The target is the molecular chaperone DnaJ from an unclassified Thalassotalea, possibly a single domain of it: MKKLIPIPLLFSCVIPICFANNSIGFDSVADALSSLKEKQGTSFRTYSGWTVVNYTEDNYFVLWSFTPKSHAAHPSAIKRVLIENGNRFFINSSTLCQAEQQACEQLKTQIRNSNNDIYKVMDGDLSG

The starting binder is a 112-residue nanobody: EVQLVESGGGLVQAGGSLRLSCVASGIHKINLFMAWYRQPPGNERDWVATISYWRERYADSVKGRFTVSRDNAKNTLYLQMNSLEPEDTATYYCWDPITYIWGQGTLVTVSS

Predicted complex (target, then binder):
């Protein structure tokens, strides 16, 4: 004896649109890197296993950094959108970190410090 | 592994000129945001110049004498130093503020 329960389907989220957090615009670090490899007008650079990708988009300079395998927070992707409008310089940065929470927190501190150093050189801070 | 390698330092008399180079080794490329620093003997490291996507900036002490440039095809950052003075004596370093990589330095000695 089988009991049929009619359940009305509401207009609800049948599409998984919650990708993510993603302020970097991708669900995973691997997807971001694959997409950038297909993107025209990018310049790729590697240092100590880090992959750095840059390009321009409208009036913005976009800089991506990808952790090396040796980094405690690997895999992670950092997107920086760098904006200059005359006398002012801004960095909008977003991070997708796919590692343990403590390693991800340490990475966020590293990125904040790096952003501060970029501000110093871009704004002409002579203290070094 | 990535290295930034400075070259072009040496001994020069006051009033002379040198051109320093900074090359990323291996498959790595010079970033679009790069800086030159210098460390005089016994002193702290001082900012000299920055080249960015938008512009070039200079410390007041070198404006008009030094010019930063880059050649992307050669993967090389340059510092042209003219009208050198004894106070320009220092080890000169290139620096990538985005990746935090420093070069090993090249010594410039300006004699009177």
């Amino acid at each position: 004896m089988k009991k049929l329960i009619p359940i009305p389907l509401l207009f609800s989220c049948v599409i998984p649109i919650c990708f993510a957090n993603n302020s970097i615009g991708f669900d995973s670090v691997a997807d971001a890197l694959s997409s950038l490899k297909e993107k025209q007008g990018t310049s790729f650079r590697t240092y100590s296993g880090w992959t750095v990708v840059n390009y321009t988009e409208d009036n913005y300079f976009v800089l991506w950094s990808f952790t090396p395998k040796s980094h405690a927070a690997h895999p992670s992707a950092i997107k920086r959108v760098l904006i200059e409008n005359g006398n002012r310089f801004f960095i909008n940065s977003s991070t997708l970190c796919q590692a343990e929470q403590q390693a991800c927190e340490q990475l966020k501190t590293q990125i904040r410090n790096s952003n501060n150093d970029i501000y110093k050189v871009m704004d002409g801070d002579l203290s070094g | 592994e990535v290295q930034l390698v400075e070259s072009g330092g040496g001994l020069v008399q006051a009033g002379g000129s040198l051109r320093l180079s900074c090359v990323a080794s291996g498959i790595h490329k010079i970033n679009l945001f790069m800086a030159w620093y210098r460390q005089p003997p016994g002193n702290e490291r001082d900012w000299v110049a920055t080249i960015s996507y938008w512009r070039e900036r200079y410390a007041d002490s070198v404006k008009g004498r030094f010019t930063v440039s880059r050649d992307n095809a050669k993967n090389t950052l340059y510092l042209q130093m003219n009208s050198l003075e004894p106070e320009d004596t220092a080890t000169y370093y290139c620096w990538d503020p985005i990746t935090y990589i420093w070069g090993q330095g090249t010594l410039v000695t300006v004699s009177s």

The target's site combines strand residues, including Arg45, Tyr47, Phe61, Leu63, Leu82, Glu84 and Phe89, with a helix bearing Asp117, Ile118, Val121, Met122 and Asp123. Numbering runs sequentially along each chain, not by an antibody scheme. Nothing here is measured: all structures and binding effects are computed predictions. Each variant mutates the best binder so far, called the working design, and is compared with it.

Binder Trp95, in CDR3, rests against target Asp117 and Val121. If the p.Trp95Ser variant were made, would it lose grip on the target?

Result: Yes, its predicted grip would loosen. No reliable bound arrangement emerges, perhaps because serine is too small to cover the helix as tryptophan does.

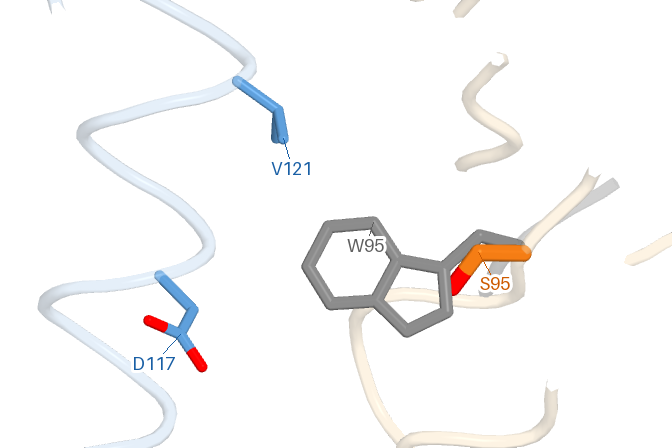
The p.Trp95Ser site, with the old side chain gray, the new one orange, and target Asp117 and Val121 blue. In every panel, a dashed line is a polar contact in that particular model; a bond that most other predictions lack is treated as absent in the text.

Next door, binder Asp96 forms a salt bridge with target Arg45. What happens to binding in the p.Asp96Gln variant?

Result: It likely goes down, and the binder's placement becomes uncertain. Losing the negative charge may be responsible.

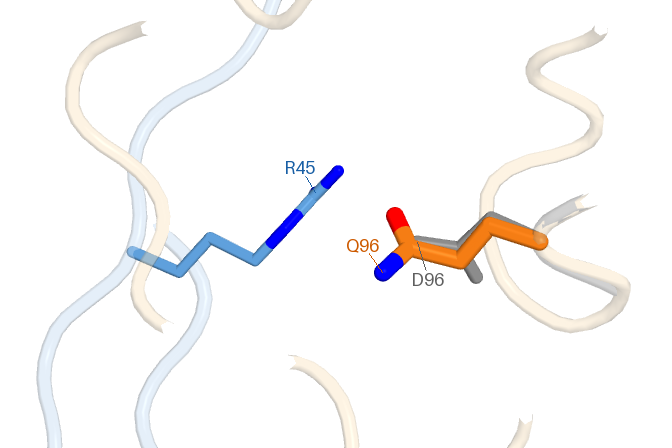
The p.Asp96Gln variant overlaid on the earlier pose, with target Arg45.

In CDR2, binder Tyr53 touches target Thr56. In which direction do you predict p.Tyr53Ile shifts affinity?

Result: Upward; affinity likely rises, and this becomes the working design. Ile53 lies against target Phe61, plausibly a better partner for a nonpolar side chain, while binder His28 gains a hydrogen bond to target Tyr47.

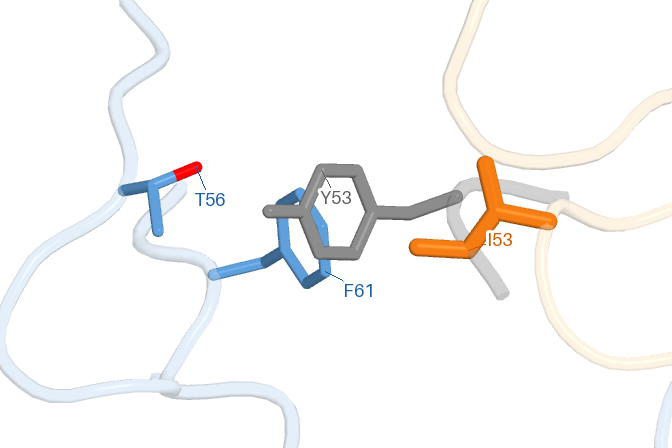
The p.Tyr53Ile site with target Thr56 and Phe61.

Binder Arg55, also in CDR2, now makes a salt bridge to target Asp123. What's the verdict on p.Arg55Ile?

Result: Unfavourable, with far weaker predicted binding and no dependable pose. In this version of the loop, a hydrocarbon side chain apparently cannot make up for the charge pair.

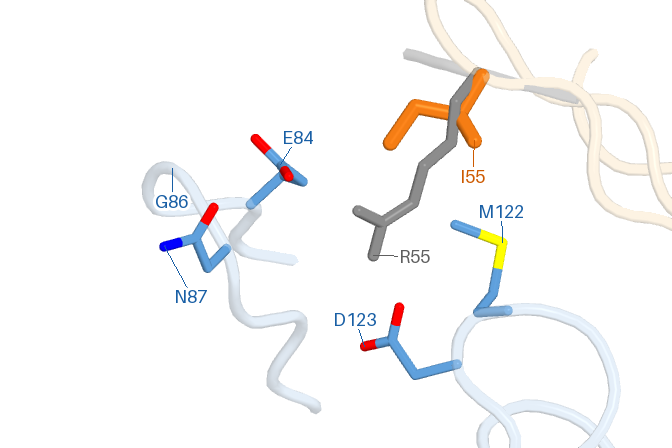
The p.Arg55Ile variant overlaid on the earlier pose, near target Glu84, Met122 and Asp123.

Binder Asp96 has no steady target contact in the working design. Can you tell whether p.Asp96Asn binds more tightly or more loosely?

Result: Far more loosely, by prediction, with no settled placement. The contacts do not explain this, though both neutral amides tried here fare worse, suggesting that the charge matters.

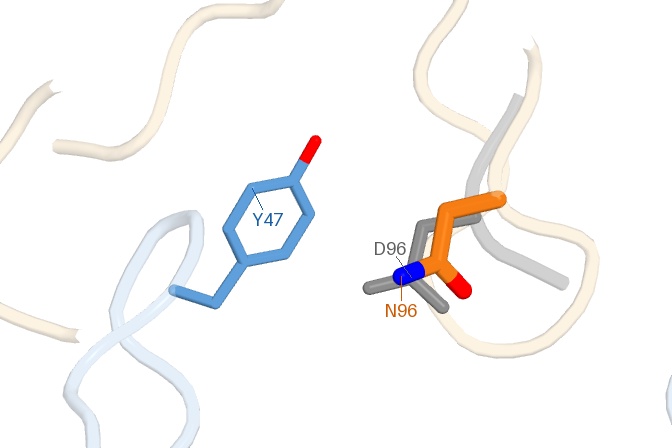
The p.Asp96Asn site with target Tyr47.

Binder Ile27 in CDR1 grazes target Phe44 and Arg45; Trp54 in CDR2 covers target Phe61, Glu84, Phe89 and Met122; and Tyr100 in CDR3 hydrogen-bonds to target Ser114. Does combining p.Ile27Asn, p.Trp54Tyr and p.Tyr100Phe lose affinity?

Result: Yes, much predicted affinity is lost, and no clear complex forms. The smaller ring at 54 or missing hydroxyl at 100 might contribute, but neither is tested alone.

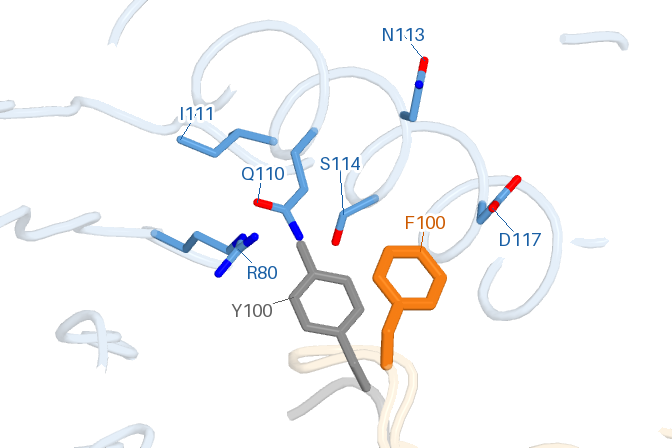
The p.Tyr100Phe site with target Arg80, Ser114 and Asp117.

In CDR2, binder Ser52 touches target Met122, and Arg57 hydrogen-bonds to the backbone of target Met122 and Asp123. Would a variant with p.Ser52Pro, p.Arg57Tyr and p.Tyr100Phe, again removing the hydroxyl near target Ser114, lose grip?

Result: Yes, its modelled grip would loosen greatly, leaving its position unresolved. Proline may distort the loop, although the mutations cannot be judged separately.

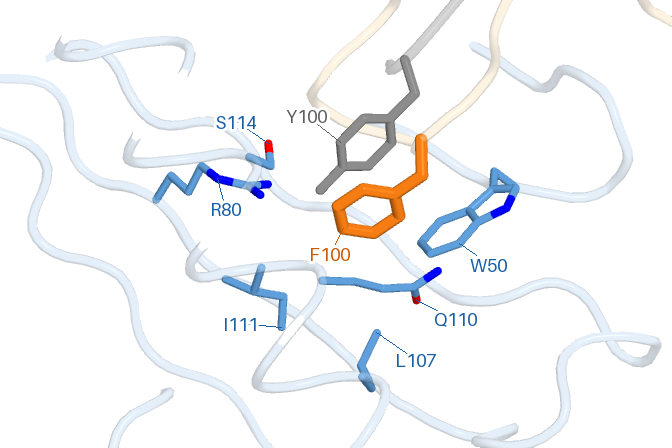
The p.Tyr100Phe site with target Arg80, Ile111 and Ser114.

Binder Phe33, in CDR1, sits against target Leu82 and Met122. What happens to binding in the p.Phe33Tyr variant?

Result: It likely goes down sharply, with no trustworthy pose. Among its present neighbours, the added hydroxyl may lack room or a partner.

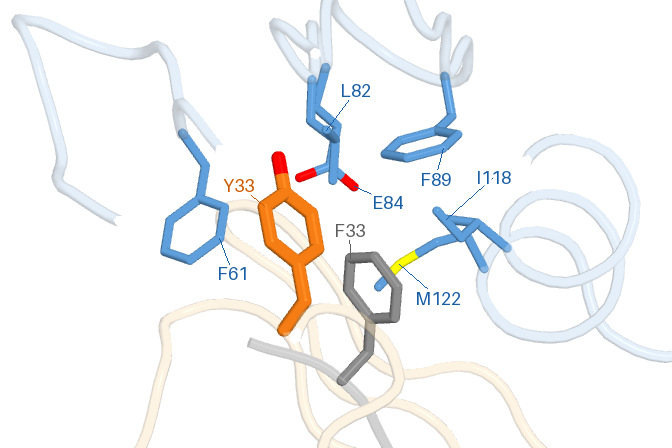
The p.Phe33Tyr site with target Leu82, Glu84 and Met122.

Binder Phe33 and Trp54 both touch target Met122, Pro97 in CDR3 meets target Val121, and Tyr100 bonds to target Ser114. In which direction do p.Phe33Tyr, p.Trp54Gln, p.Pro97Met and p.Tyr100Asn together shift affinity?

Result: Upward; affinity likely rises, and all four are carried forward. Tyr33 contacts target Phe61, Leu82, Phe89 and Met122 and hydrogen-bonds to target Glu84, as do binder Ser52 and the Ile53 backbone. Gln54 touches only target Glu84, while Met97 spans target Ile118, Val121 and Met122. Asn100 has no lasting contact, and binder His28 loses its bond to target Tyr47. Since Tyr33 fares badly alone, removing bulky Trp54 may give it room, though no variant isolates that pair.

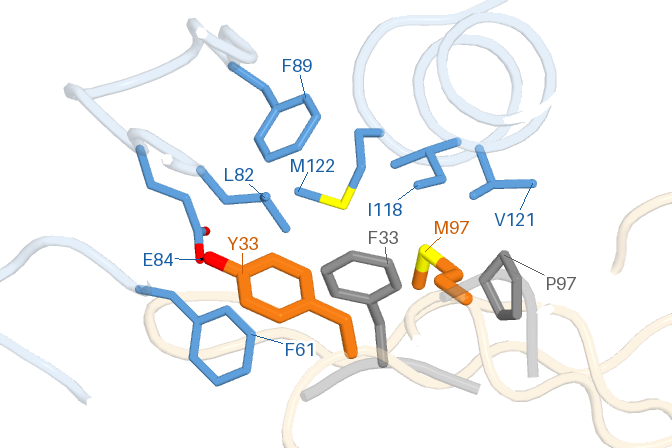
The p.Phe33Tyr and p.Pro97Met sites with target Phe61, Glu84, Ile118, Val121 and Met122.

Binder Tyr33 now bridges the target's strands and helix, and Arg55 pairs with target Glu84 and Asp123. The backbone of Lys29 in CDR1 bonds to target Arg45, and Ile98 in CDR3 touches target Phe61 and Leu63. What's the verdict on p.Lys29Asp, p.Tyr33Asn, p.Arg55Tyr and p.Ile98Val together?

Result: Unfavourable, with much weaker computed binding and no credible placement. Shrinking residues 33 and 98 may leave the nonpolar patch poorly covered.

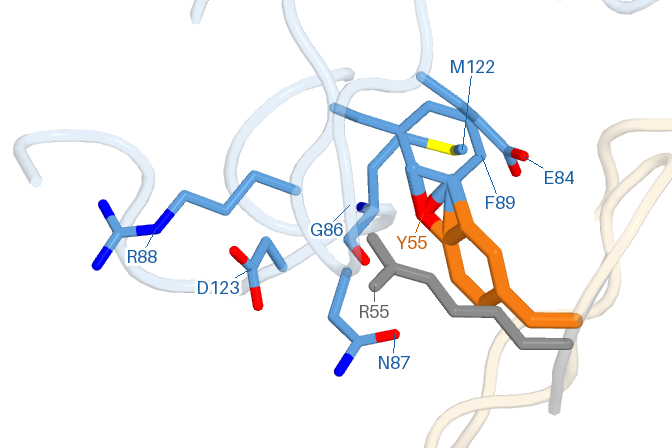
The p.Arg55Tyr site with target Glu84, Asn87 and Asp123.

Binder Tyr33, Arg55 and Ile98 therefore still hold those contacts. Can you tell whether a variant with p.Tyr33Gln, p.Arg55Pro and p.Ile98Lys binds more tightly or more loosely?

Result: Far more loosely, unfortunately, in a prediction that yields no firm pose. Removing a ring, constraining the backbone and placing charge by a greasy surface could each contribute.

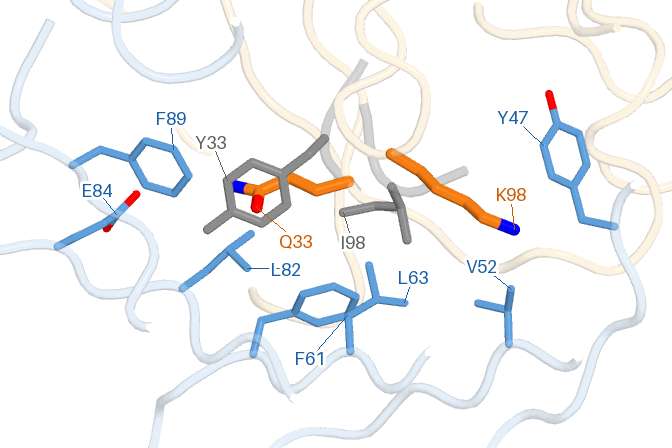
The p.Tyr33Gln and p.Ile98Lys sites with target Phe61, Leu63, Leu82 and Glu84.

Binder His28 in CDR1 brushes target Arg45 and Thr46, Ser52 and Arg55 engage target Glu84, and Ile101 in CDR3 leans on target Tyr47. Does combining p.His28Trp, p.Ser52Phe, p.Arg55Gly and p.Ile101Phe lose affinity?

Result: Yes, a large loss is predicted. Trp28 and Phe101 touch target Tyr47, and Phe52 meets target Glu84 and Met122, but the serine's hydrogen bond and the arginine's salt bridges disappear. Binder Ile53 also leaves target Phe61. Added aromatic surface apparently cannot repay these losses.

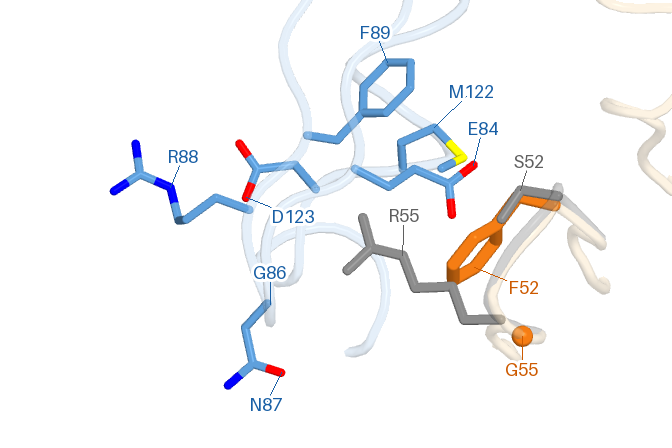
The p.Arg55Gly and p.Ser52Phe sites with target Glu84, Met122 and Asp123.

Binder Ser52 hydrogen-bonds to target Glu84 while touching target Met122. If p.Ser52Asn were made, would it lose grip?

Result: Yes, its expected grip would loosen markedly, with no well-defined complex. Asparagine can also donate hydrogen bonds, so size or geometry is the likelier problem.

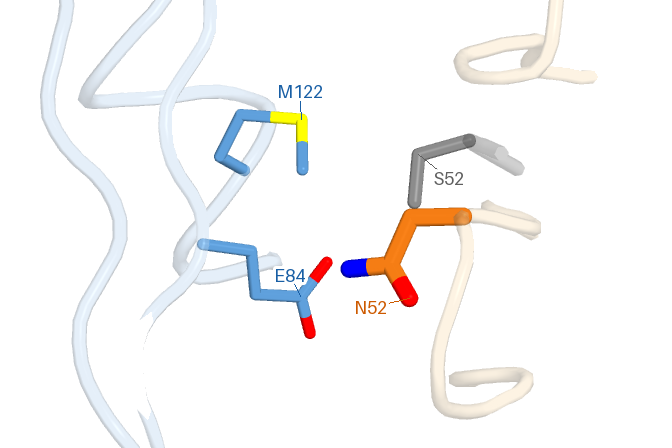
The p.Ser52Asn site with target Glu84 and Met122.

Binder Thr50, in CDR2, hydrogen-bonds to the backbone of target Val121. What happens to binding in the p.Thr50Val variant?

Result: It likely stays put, and threonine is kept. The similarly shaped valine nestles against target Val121, perhaps offsetting the lost bond.

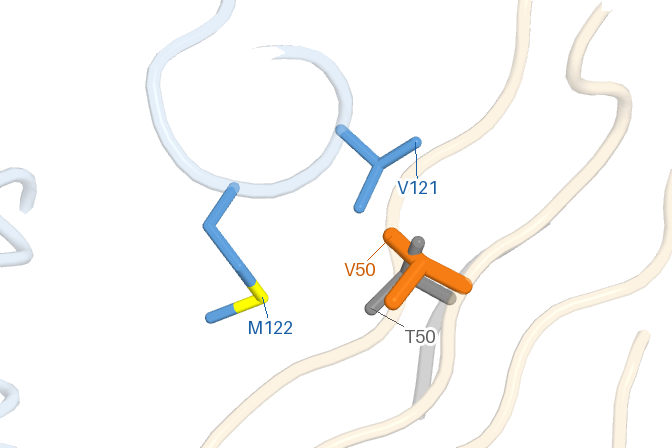
The p.Thr50Val site with target Val121 and Met122.

Binder Tyr33 and Ile98 share target Phe61, Arg57 bonds to the backbone of target Val121 and Met122, and Thr99 in CDR3 touches target Tyr47. In which direction do p.Tyr33Val, p.Arg57Lys, p.Ile98Tyr and p.Thr99Ser shift affinity?

Result: Downward; affinity likely drops steeply, and the binder cannot be placed reliably. Every variant removing Tyr33 fares badly, though always alongside other mutations.

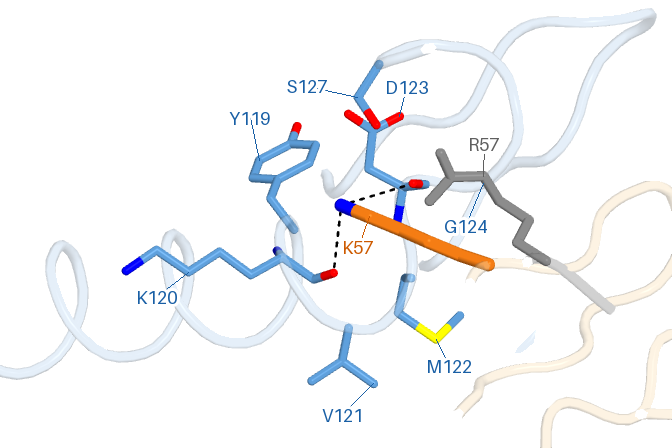
The p.Arg57Lys site with target Val121, Met122 and Asp123.

Binder Leu32, in CDR1, lies on target Phe61. What's the verdict on p.Leu32Lys?

Result: Favourable: predicted binding improves, and Lys32 joins the working design. It still touches target Phe61, presumably through its hydrocarbon stem, so the contacts do not explain the gain.

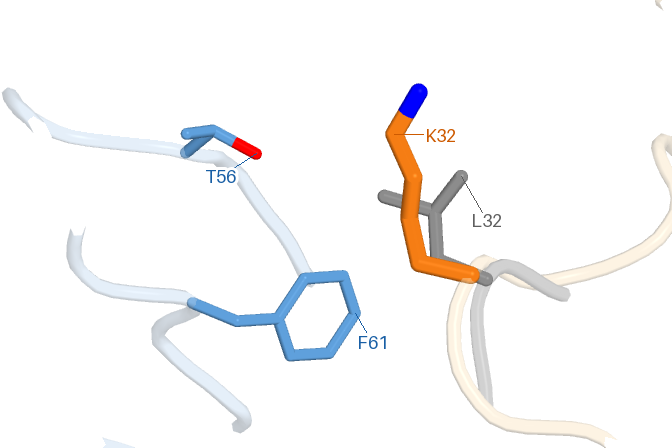
The p.Leu32Lys site with target Thr56 and Phe61.

Binder Ser52 still contacts target Glu84 and Met122. Would you say p.Ser52Tyr binds more tightly or more loosely than the working design?

Result: Much more loosely, as modelled, with no convincing pose. As with asparagine, the space probably suits only a small side chain.

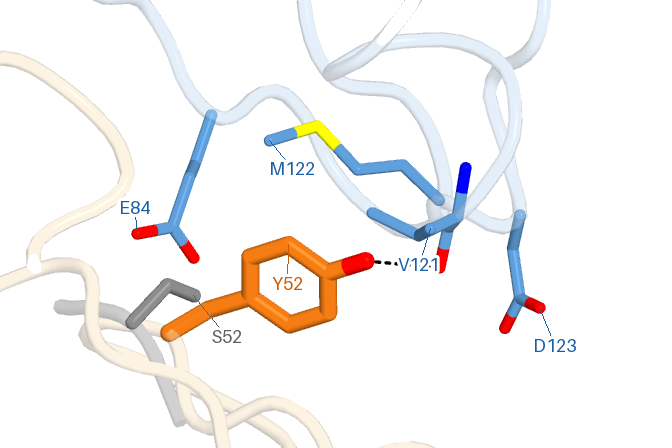
The p.Ser52Tyr site with target Glu84, Val121 and Met122.

Binder Lys29 now only skims target Arg45, Arg55 forms salt bridges with target Glu84 and Asp123, and Ile98 meets target Phe61 and Leu63. Does combining p.Lys29Gly, p.Arg55Ile and p.Ile98Leu lose affinity?

Result: No, it gains predicted affinity, and all three are kept. Gly29 and Leu98 retain their predecessors' partners. Ile55 lies against target Glu84, Asn87 and Met122, bonding to that glutamate through its own backbone. Because p.Arg55Ile alone is harmful in an earlier design, the remodelled surroundings or its companion mutations probably make the difference.

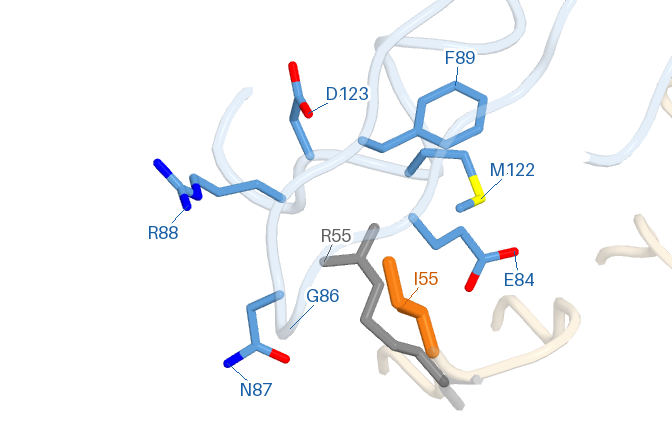
The p.Arg55Ile site with target Glu84, Asn87 and Met122.

Binder Gly29 makes only glancing contact with target Arg45. If p.Gly29Asp were made, would it lose grip?

Result: No, its predicted grip stays about the same, and glycine remains. Asp29 bonds to target Arg45 through its backbone and forms no salt bridge, which may be why the charge adds little.

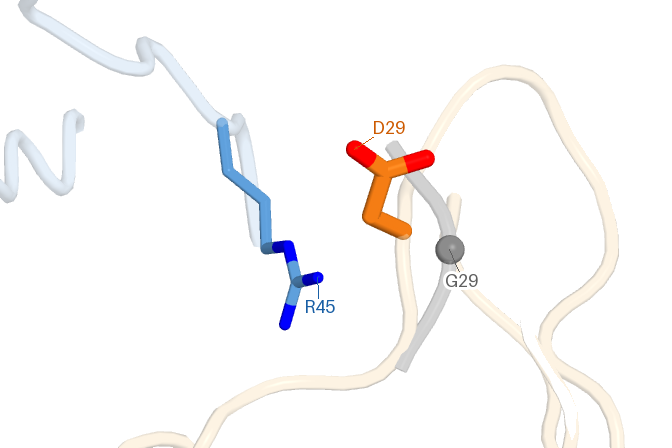
The p.Gly29Asp site with target Arg45.

The best design overall carries p.Lys29Gly, p.Leu32Lys, p.Phe33Tyr, p.Tyr53Ile, p.Trp54Gln, p.Arg55Ile, p.Pro97Met, p.Ile98Leu and p.Tyr100Asn. It is predicted to bind far better than the start, with a confidently modelled interface.

Its sequence is: EVQLVESGGGLVQAGGSLRLSCVASGIHGINKYMAWYRQPPGNERDWVATISIQIERYADSVKGRFTVSRDNAKNTLYLQMNSLEPEDTATYYCWDMLTNIWGQGTLVTVSS

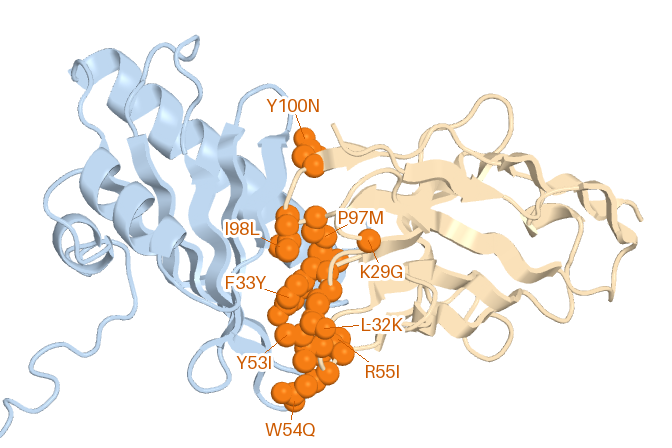
The final complex, with the target pale blue, the binder pale orange, and side chains that differ from the start as orange spheres.

For this target, the predictions favour covering a nonpolar patch while supplying hydrogen bonds to target Glu84. Binder Tyr33 does both, but is favoured only as part of the set with Gln54, Met97 and Asn100. Small, polar Ser52 and the backbone of binder residues 53 to 55 also engage that glutamate. Nonpolar side chains suit binder positions 53 and 98, against target Phe61, and 97, against the helix. Lysine is preferred to leucine at binder position 32, Arg57 holds the target backbone, and isoleucine suits 55 only in the later setting.

The predictions argue against enlarging binder Ser52, cutting Trp95 down to serine, neutralising Asp96, or using combinations that remove the ring at 33. Binder positions 29 and 50 appear more forgiving.